# Interface edits in a nanobody against a DUF600 domain-containing protein

Target, a DUF600 domain-containing protein: MTYEDLYRRIAQIVFSCGPKGARELIVKAELFADDEGGEYQFDYLDENGEPDWFEPDAQAIGDLTEALKDFQQYFVDNEMTEGKPVWNKCIVVINVPEESISIDVQYE

Starting nanobody, numbered sequentially rather than by an antibody scheme: QLQLVESGGGLVQAGGSLRLSCTASGSVFLAGWFRQGPGKEREFVAYIIWNNGYTYYADSVKGRFTISRDNAKNTLYLQMNSLKSEDTAVYYCAALPDGPGSSTVWGKGTRVTVSS

This is the structural model for those sequences.
């Protein structure tokens, strides 16, 4: 699976569970090493740009966790960890009108 | 409970600059500026994600305004350059606390008046 394929997969999951009319979707994720899932904060800007939170259903959270773990493994498989343990935290931002996604992986 | 206090509003001539500050009493994940002009609805200006510094701006202010934060002072800033009369408004700081399911917190606002 390519880097672009992983980005598209993550974008599709987050976009599909976002509130109707959202202009920005923002996800803070921490992935657990035991494959038990992750800890998430889901926030958005509404159609007027005002911030609020949302909660996806359990299947969407499970799909997102699987996609993020595959993205994590991509870094391992392609030697992109720069001599550090692979990242376990990231911030995903989707700009809905511009149809763009940013994934910022974070080390400690 | 997270609290937000704005400062820095005032009277400024068109073409001038002004810097707004917003000090937070607790941990913030998403913070931004909104404004409400006379007889208008409150509108989005800019936001920043505290953790990584990601920013997003309304088209009307892009290139003229800069949002930033200072982790040490737990303070959000809005640098406003090339001010226009249509920038006249009460400016509000808003934030989502760090932690899922938290409601948005709003400041009381600071008035900016741009005269010609």
């Amino acid at each position: 699976m390519t880097y672009e394929d992983l980005y598209r997969r993550i974008a599709q999951i987050v976009f599909s569970c976002g509130p109707k009319g959202a202009r920005e979707l923002i996800v803070k994720a921490e992935l657990f090493a035991d494959d038990e899932g992750g800890e998430y904060q889901f926030d958005y800007l509404d159609e007027n740009g005002e911030p609020d939170w949302f909660e996806p259903d359990a299947q969407a959270i499970g799909d997102l966790t699987e996609a993020l773990k595959d993205f994590q493994q991509y870094f391992v498989d392609n030697e992109m960890t720069e001599g550090k343990p692979v990242w376990n935290k990231c911030i995903v931002v989707i700009n809905v009108p511009e149809e763009s996604i940013s994934i910022d992986v974070q080390y400690e | 409970q997270l609290q937000l206090v704005e400062s820095g509003g005032g009277l400024v001539q068109a073409g001038g600059s002004l810097r707004l500050s917003c000090t937070a009493s607790g941990s913030v994940f998403l913070a931004g500026w909104f404004r409400q002009g006379p007889g208008k609805e409150r509108e989005f200006v800019a936001y920043i994600i505290w953790n990584n510094g990601y920013t997003y701006y309304a088209d009307s202010v892009k290139g003229r305004f800069t949002i930033s934060r200072d982790n040490a002072k737990n303070t959000l800033y809005l640098q406003m350059n090339s001010l226009k009369s249509e920038d006249t408004a009460v400016y509000y700081c808003a934030a989502l606390p760090d932690g899922p399911g938290s409601s948005t917190v709003w400041g009381k606002g600071t008035r900016v008046t741009v005269s010609s």

All structures and binding outcomes described here are computational predictions, not measurements.

## Candidate 1

The edits p.Ile49Val/p.Asn51Arg/p.Tyr54Lys are predicted to be strongly deleterious relative to the starting design. Originally, binder Ile49 lies against target Ile26 and Ile91, binder Asn51 against Ile91, and binder Tyr54 against target Val93. This hydrophobic strand surface may disfavor smaller or charged partners, but no reliable pose is obtained to check.

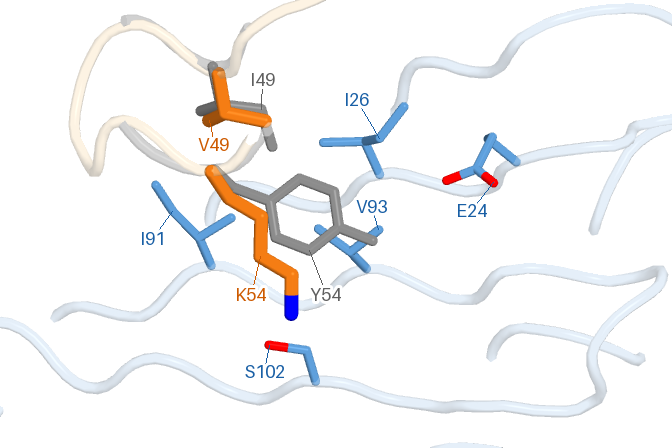
Edits p.Tyr54Lys/p.Ile49Val overlaid on the earlier pose, with old side chains gray, new ones orange and target residues, including Ile26, Ile91 and Val93, blue. Throughout, dashed lines are the polar contacts of just the one model drawn; the text goes by what most predictions agree on, which may be fewer bonds.

## Candidate 2

With p.Leu30Gly/p.Tyr47Thr/p.Tyr56Trp, the nanobody greatly underperforms the starting design in silico. Binder Leu30 and Tyr47 originally cover target Ile26, while binder Tyr47 and Tyr56 hydrogen-bond to target Glu24 and Asn95, respectively. The candidate cannot be placed confidently, so loss of these interactions is only a plausible explanation.

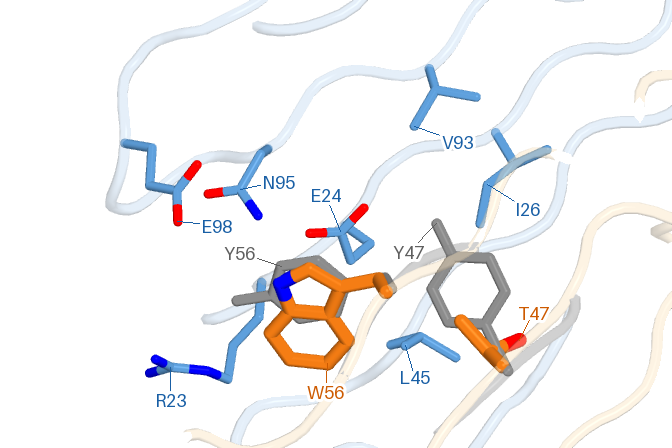
Edits p.Tyr56Trp/p.Tyr47Thr overlaid on the earlier pose near target Glu24, Ile26, Leu45 and Asn95.

## Candidate 3

The combination p.Asn51Asp/p.Leu96Phe/p.Ser102Ala gives a poorer predicted binder. Binder residue 51 trades packing with target Ile91 for a salt bridge to target Lys28, while binder Phe96 and Ala102 reach no new partners. Hydrogen bonds to target Asn95 and Gln41 are lost elsewhere, perhaps outweighing the bridge and a new bond to target Glu24.

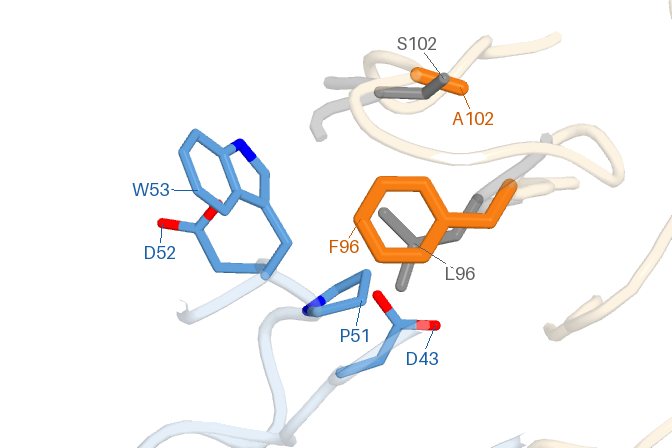
Edits p.Leu96Phe/p.Ser102Ala beside target Asp43, Pro51, Asp52 and Trp53.

## Candidate 4

For p.Tyr56Trp/p.Gly99Glu/p.Gly101Pro, the predicted effect is strongly negative. Binder Trp56 gives up the hydrogen bond to target Asn95 and settles on target Glu24, Ile26 and Leu45. The larger ring may displace binder Tyr47, which loses its hold on Glu24. Binder Glu99 also lacks the backbone hydrogen bond that glycine makes to target Gln41.

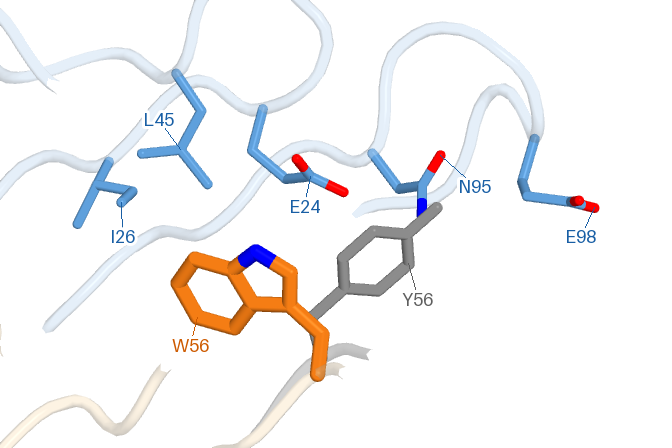
Edit p.Tyr56Trp among target Glu24, Ile26, Leu45 and Asn95.

## Candidate 5

After p.Asn52Arg/p.Tyr54Asn/p.Leu96Met, predicted affinity is much lower. The edits replace binder Asn52, which hydrogen-bonds to target Asp104, and remove the aromatic ring covering target Val93. Without a dependable model of the complex, the contacts cannot show which change matters.

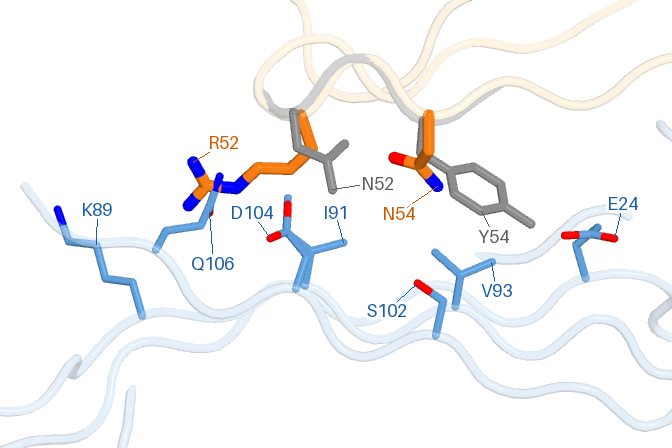
Edits p.Asn52Arg/p.Tyr54Asn overlaid on the earlier pose near target Ile91, Val93 and Asp104.

## Candidate 6

The set p.Tyr47His/p.Tyr54Met/p.Leu96Gln yields a far poorer predicted binder. In the current lead, the two tyrosines together cover target Glu24, Ile26, Leu45 and Val93, and binder Leu96 meets target Asp43, Pro51 and Asp52. Reduced nonpolar coverage may be responsible, although the new binding geometry is uncertain.

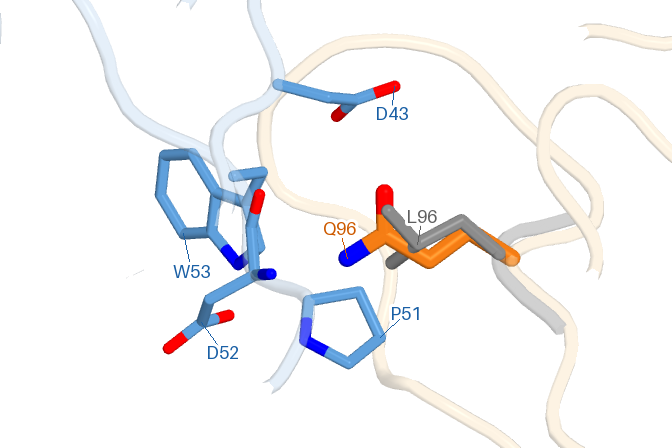
Edit p.Leu96Gln overlaid on the earlier pose near target Asp43, Pro51 and Asp52.

## Candidate 7

Together, p.Tyr54Thr/p.Pro97Thr/p.Thr104Ser are predicted to be highly deleterious, and the starting design remains the current lead. The edits remove the ring over target Val93, a rigid proline whose backbone bonds to target Gln41, and a methyl group from a residue touching target Pro51. Packing and loop rigidity could both suffer, but no trustworthy pose emerges.

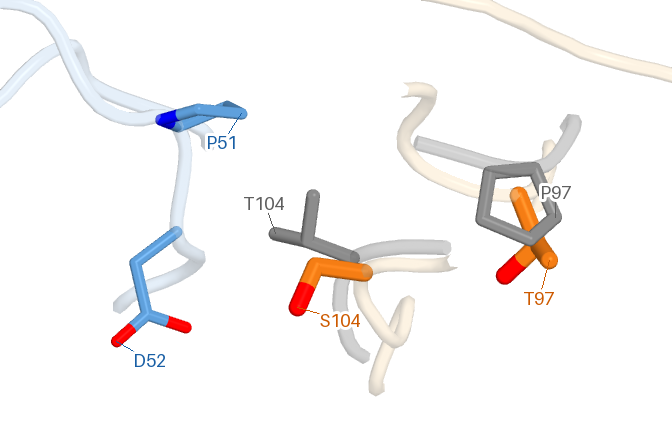
Edits p.Thr104Ser/p.Pro97Thr with target Pro51 and Asp52.

## Candidate 8

Carrying p.Asn52Ile/p.Pro100Arg/p.Gly101Arg, this candidate outperforms the starting design in silico and becomes the current lead. Both arginines form salt bridges to target loop residue Glu55, with binder Arg100 also lying along target Tyr40 and Gln41, and binder Arg101 against target Trp53. Binder Ile52 keeps contact with target Ile91 and replaces a hydrogen bond to target Asp104 with packing. Charge complementarity plausibly offsets the hydrogen bonds lost here and elsewhere, though no edit is tested alone.

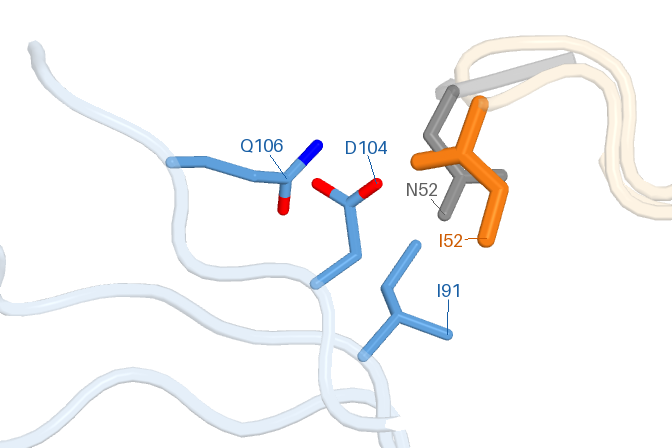
Edit p.Asn52Ile beside target Ile91, Asp104 and Gln106.

## Candidate 9

Adding p.Tyr47Asn/p.Leu96Arg/p.Gly99Ala gives higher predicted affinity, and all three edits enter the current lead. Where binder Leu96 touches only target Asp43 and Pro51, Arg96 also reaches target Asp52 and Trp53 and forms a salt bridge with Asp43. A long cationic side chain seems well suited to this acidic patch. Binder Ala99 preserves the backbone bond to target Gln41, whereas binder Asn47 loses target Glu24 and Ile26, so the edits need not all help.

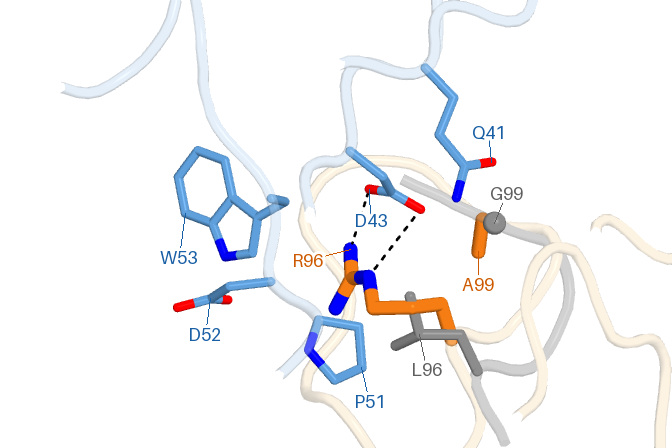
Edits p.Leu96Arg/p.Gly99Ala near target Gln41, Asp43, Asp52 and Trp53.

## Candidate 10

The predicted effect of p.Leu30Val/p.Tyr54Arg/p.Arg96Lys is sharply negative. Binder Lys96 retains arginine's contacts, and binder Arg54 gains a salt bridge to target Glu24 while still touching target Val93. The shorter binder Val30, however, largely withdraws from target Ile26 and leaves target Asp43. The added charge pair apparently cannot compensate for looser packing or the missing aromatic ring.

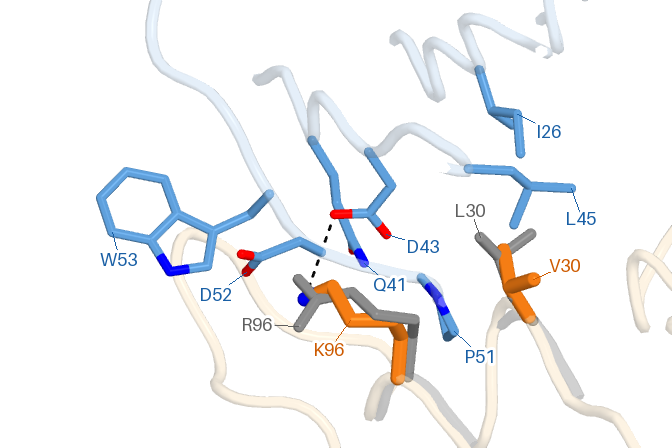
Edits p.Arg96Lys/p.Leu30Val with target Ile26, Asp43, Pro51 and Trp53.

## Candidate 11

The edits p.Tyr56Ala/p.Ala99Gly/p.Arg101His are predicted to be roughly neutral and are not retained. Binder Ala56 only grazes target Glu24, and binder Gly99 keeps the backbone bond to target Gln41. Binder His101 stays against target Trp53, with a hydrogen bond replacing the salt bridge to target Glu55. Binder Tyr56 and Arg101 thus appear replaceable, although a new bond from binder Asn47 to Glu24 may mask a cost.

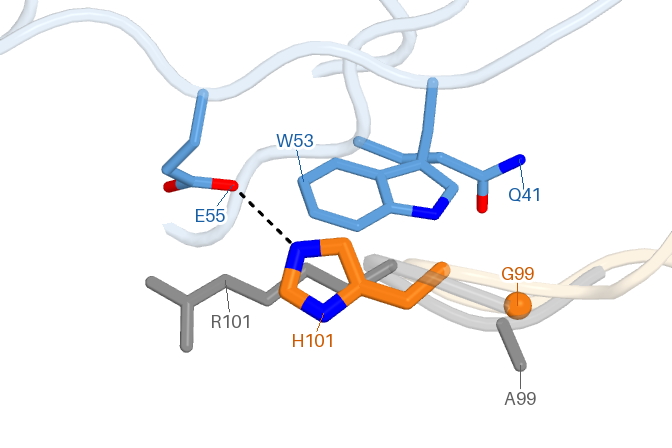
Edits p.Arg101His/p.Ala99Gly beside target Gln41, Trp53 and Glu55.

## Candidate 12

With p.Tyr56Asp/p.Ala99Pro/p.Arg101Gly, predicted affinity is essentially unchanged, and the current lead stands. Binder Asp56 pairs with target Arg23 but approaches target Glu24 and Glu98, so attraction and repulsion may cancel. Binder Pro99 and Gly101 make no persistent target contact, suggesting that the former links from these positions to target Gln41, Trp53 and Glu55 are dispensable here.

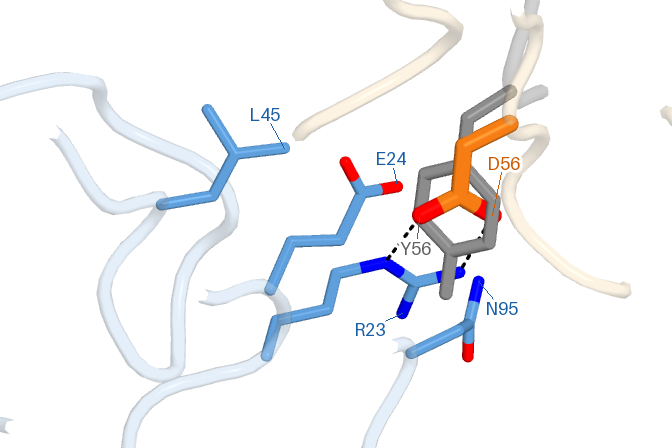
Edit p.Tyr56Asp near target Arg23, Glu24 and Asn95.

## Candidate 13

The p.Tyr54Phe/p.Arg96Leu/p.Arg100Ser candidate underperforms the current lead by a wide margin in silico. Binder Phe54 still covers target Val93, but binder Leu96 retains only target Pro51, and binder Ser100 scarcely reaches target Gln41. Losing these arginines' salt bridges to target Asp43 and Glu55 is a likely cause, though the missing tyrosine hydroxyl may contribute.

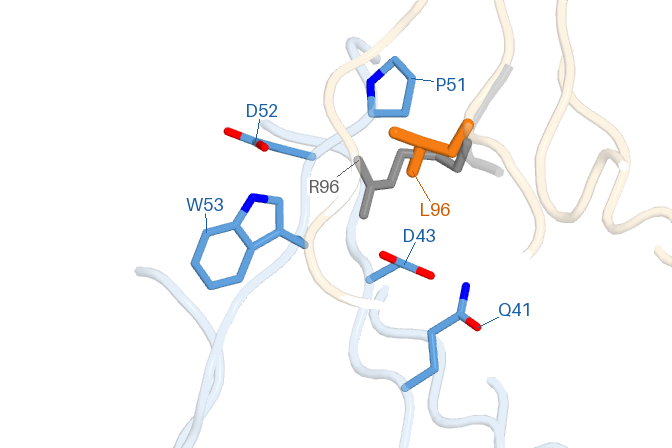
Edit p.Arg96Leu with target Asp43, Pro51, Asp52 and Trp53.

## Candidate 14

Introducing p.Phe29Ser/p.Ile49Trp/p.Arg96Trp produces a much poorer predicted binder. Binder Phe29 spans target Ile26, Lys28, Gln41 and Asp43, whereas serine holds none of them. Binder Trp96 forfeits the Asp43 salt bridge, and binder Trp49 exchanges contact with target Val93 for a hydrogen bond to target Glu24. The pose shifts, possibly because one anchoring ring is removed as two bulky ones arrive.

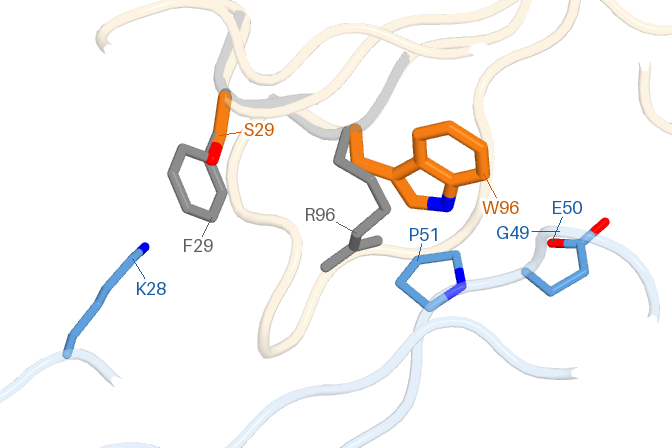
Edits p.Arg96Trp/p.Phe29Ser near target Lys28, Glu50 and Pro51, with the old binder overlaid on the new pose.

## Candidate 15

The combination p.Asn47Tyr/p.Asp98Asn/p.Ala99Gly is predicted to be beneficial and becomes the current lead. Restored binder Tyr47 rests against and hydrogen-bonds to target Glu24, which also regains a bond from binder Tyr54. Binder Asn98 turns the salt bridge with target Lys28 into a hydrogen bond, and binder Gly99 maintains the backbone bond to target Gln41. The gain may reflect the paired tyrosines, less negative charge facing an acidic target, or both.

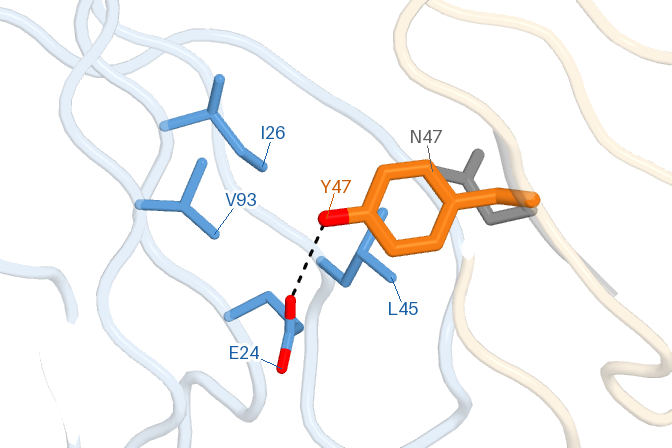
Edit p.Asn47Tyr among target Glu24, Ile26, Leu45 and Val93.

## Candidate 16

For p.Tyr56Trp/p.Arg96Tyr/p.Gly99Asn, predicted affinity is far lower. In the current lead, binder Arg96 forms salt bridges to both target Asp43 and Asp52, whereas neutral tyrosine only touches and hydrogen-bonds to Asp43. Binder Trp56 loses a hydrogen bond to target Arg23, and binder Asn99 disengages from target Gln41. Any of these losses could contribute.

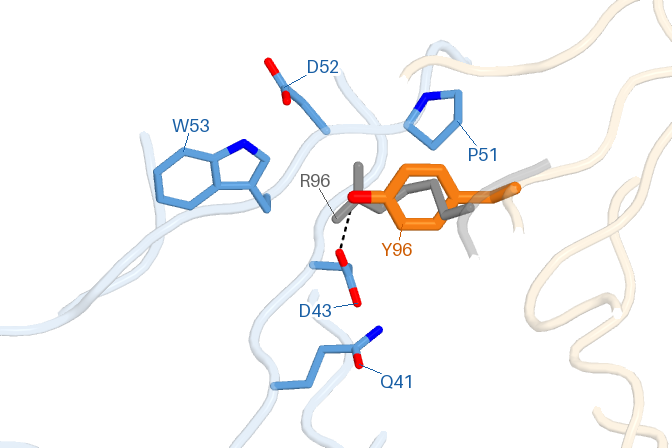
Edit p.Arg96Tyr beside target Gln41, Asp43 and Asp52.

## Candidate 17

The set p.Ile49Val/p.Tyr54Asp/p.Arg96Leu has a large negative predicted effect and is not carried forward. Binder Val49 no longer reaches target Ile26. Binder Asp54 loses target Glu24 and Val93 and sits near the like-charged target Asp104. Binder Leu96 preserves much of arginine's packing but neither salt bridge, so both hydrophobic fit and electrostatics probably deteriorate.

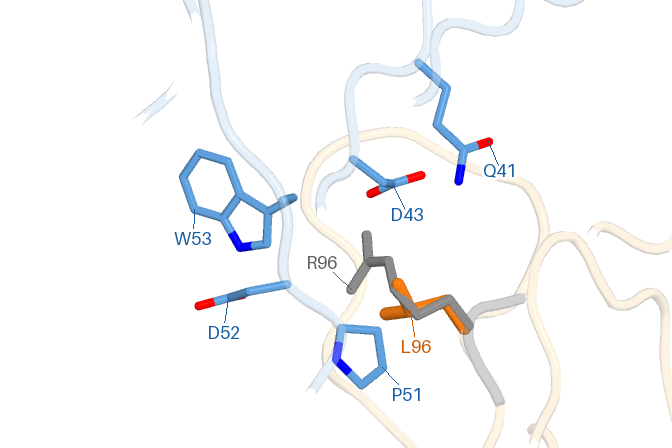
Edit p.Arg96Leu near target Asp43, Pro51 and Asp52.

## Final design and target preferences

Candidate 15 is the best design overall and a far better predicted binder than the start, from which it differs by p.Asn52Ile/p.Leu96Arg/p.Asp98Asn/p.Pro100Arg/p.Gly101Arg.

Final sequence: QLQLVESGGGLVQAGGSLRLSCTASGSVFLAGWFRQGPGKEREFVAYIIWNIGYTYYADSVKGRFTISRDNAKNTLYLQMNSLKSEDTAVYYCAARPNGRRSSTVWGKGTRVTVSS

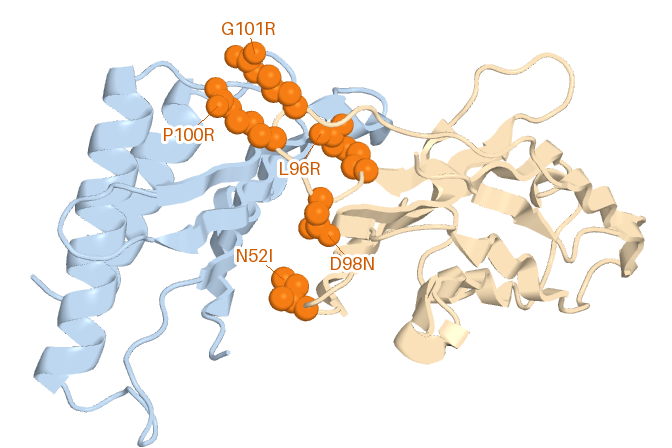
The final complex, with the target pale blue, the binder pale orange and side chains that differ from the start as orange spheres.

Because the edits come in groups, preferences at single positions are inferred. The predictions favor arginine at binder position 96, facing target Asp43 and Asp52, and at binder position 100, facing target Glu55; binder Arg101 appears less important. They also favor hydrophobic coverage of target Ile26 and Ile91 by binder Phe29, Leu30, Ile49 and Ile52. Binder Tyr54 covers target Val93, and every candidate replacing it fares much worse in silico. The more replaceable binder Tyr47 joins it in bonding to target Glu24, while neutral binder Asn98 suffices opposite target Lys28.

The predictions disfavor combinations that shrink binder residues 29, 30 or 49, remove the charge at 96, or place tryptophan at 56, a position that otherwise tolerates smaller side chains.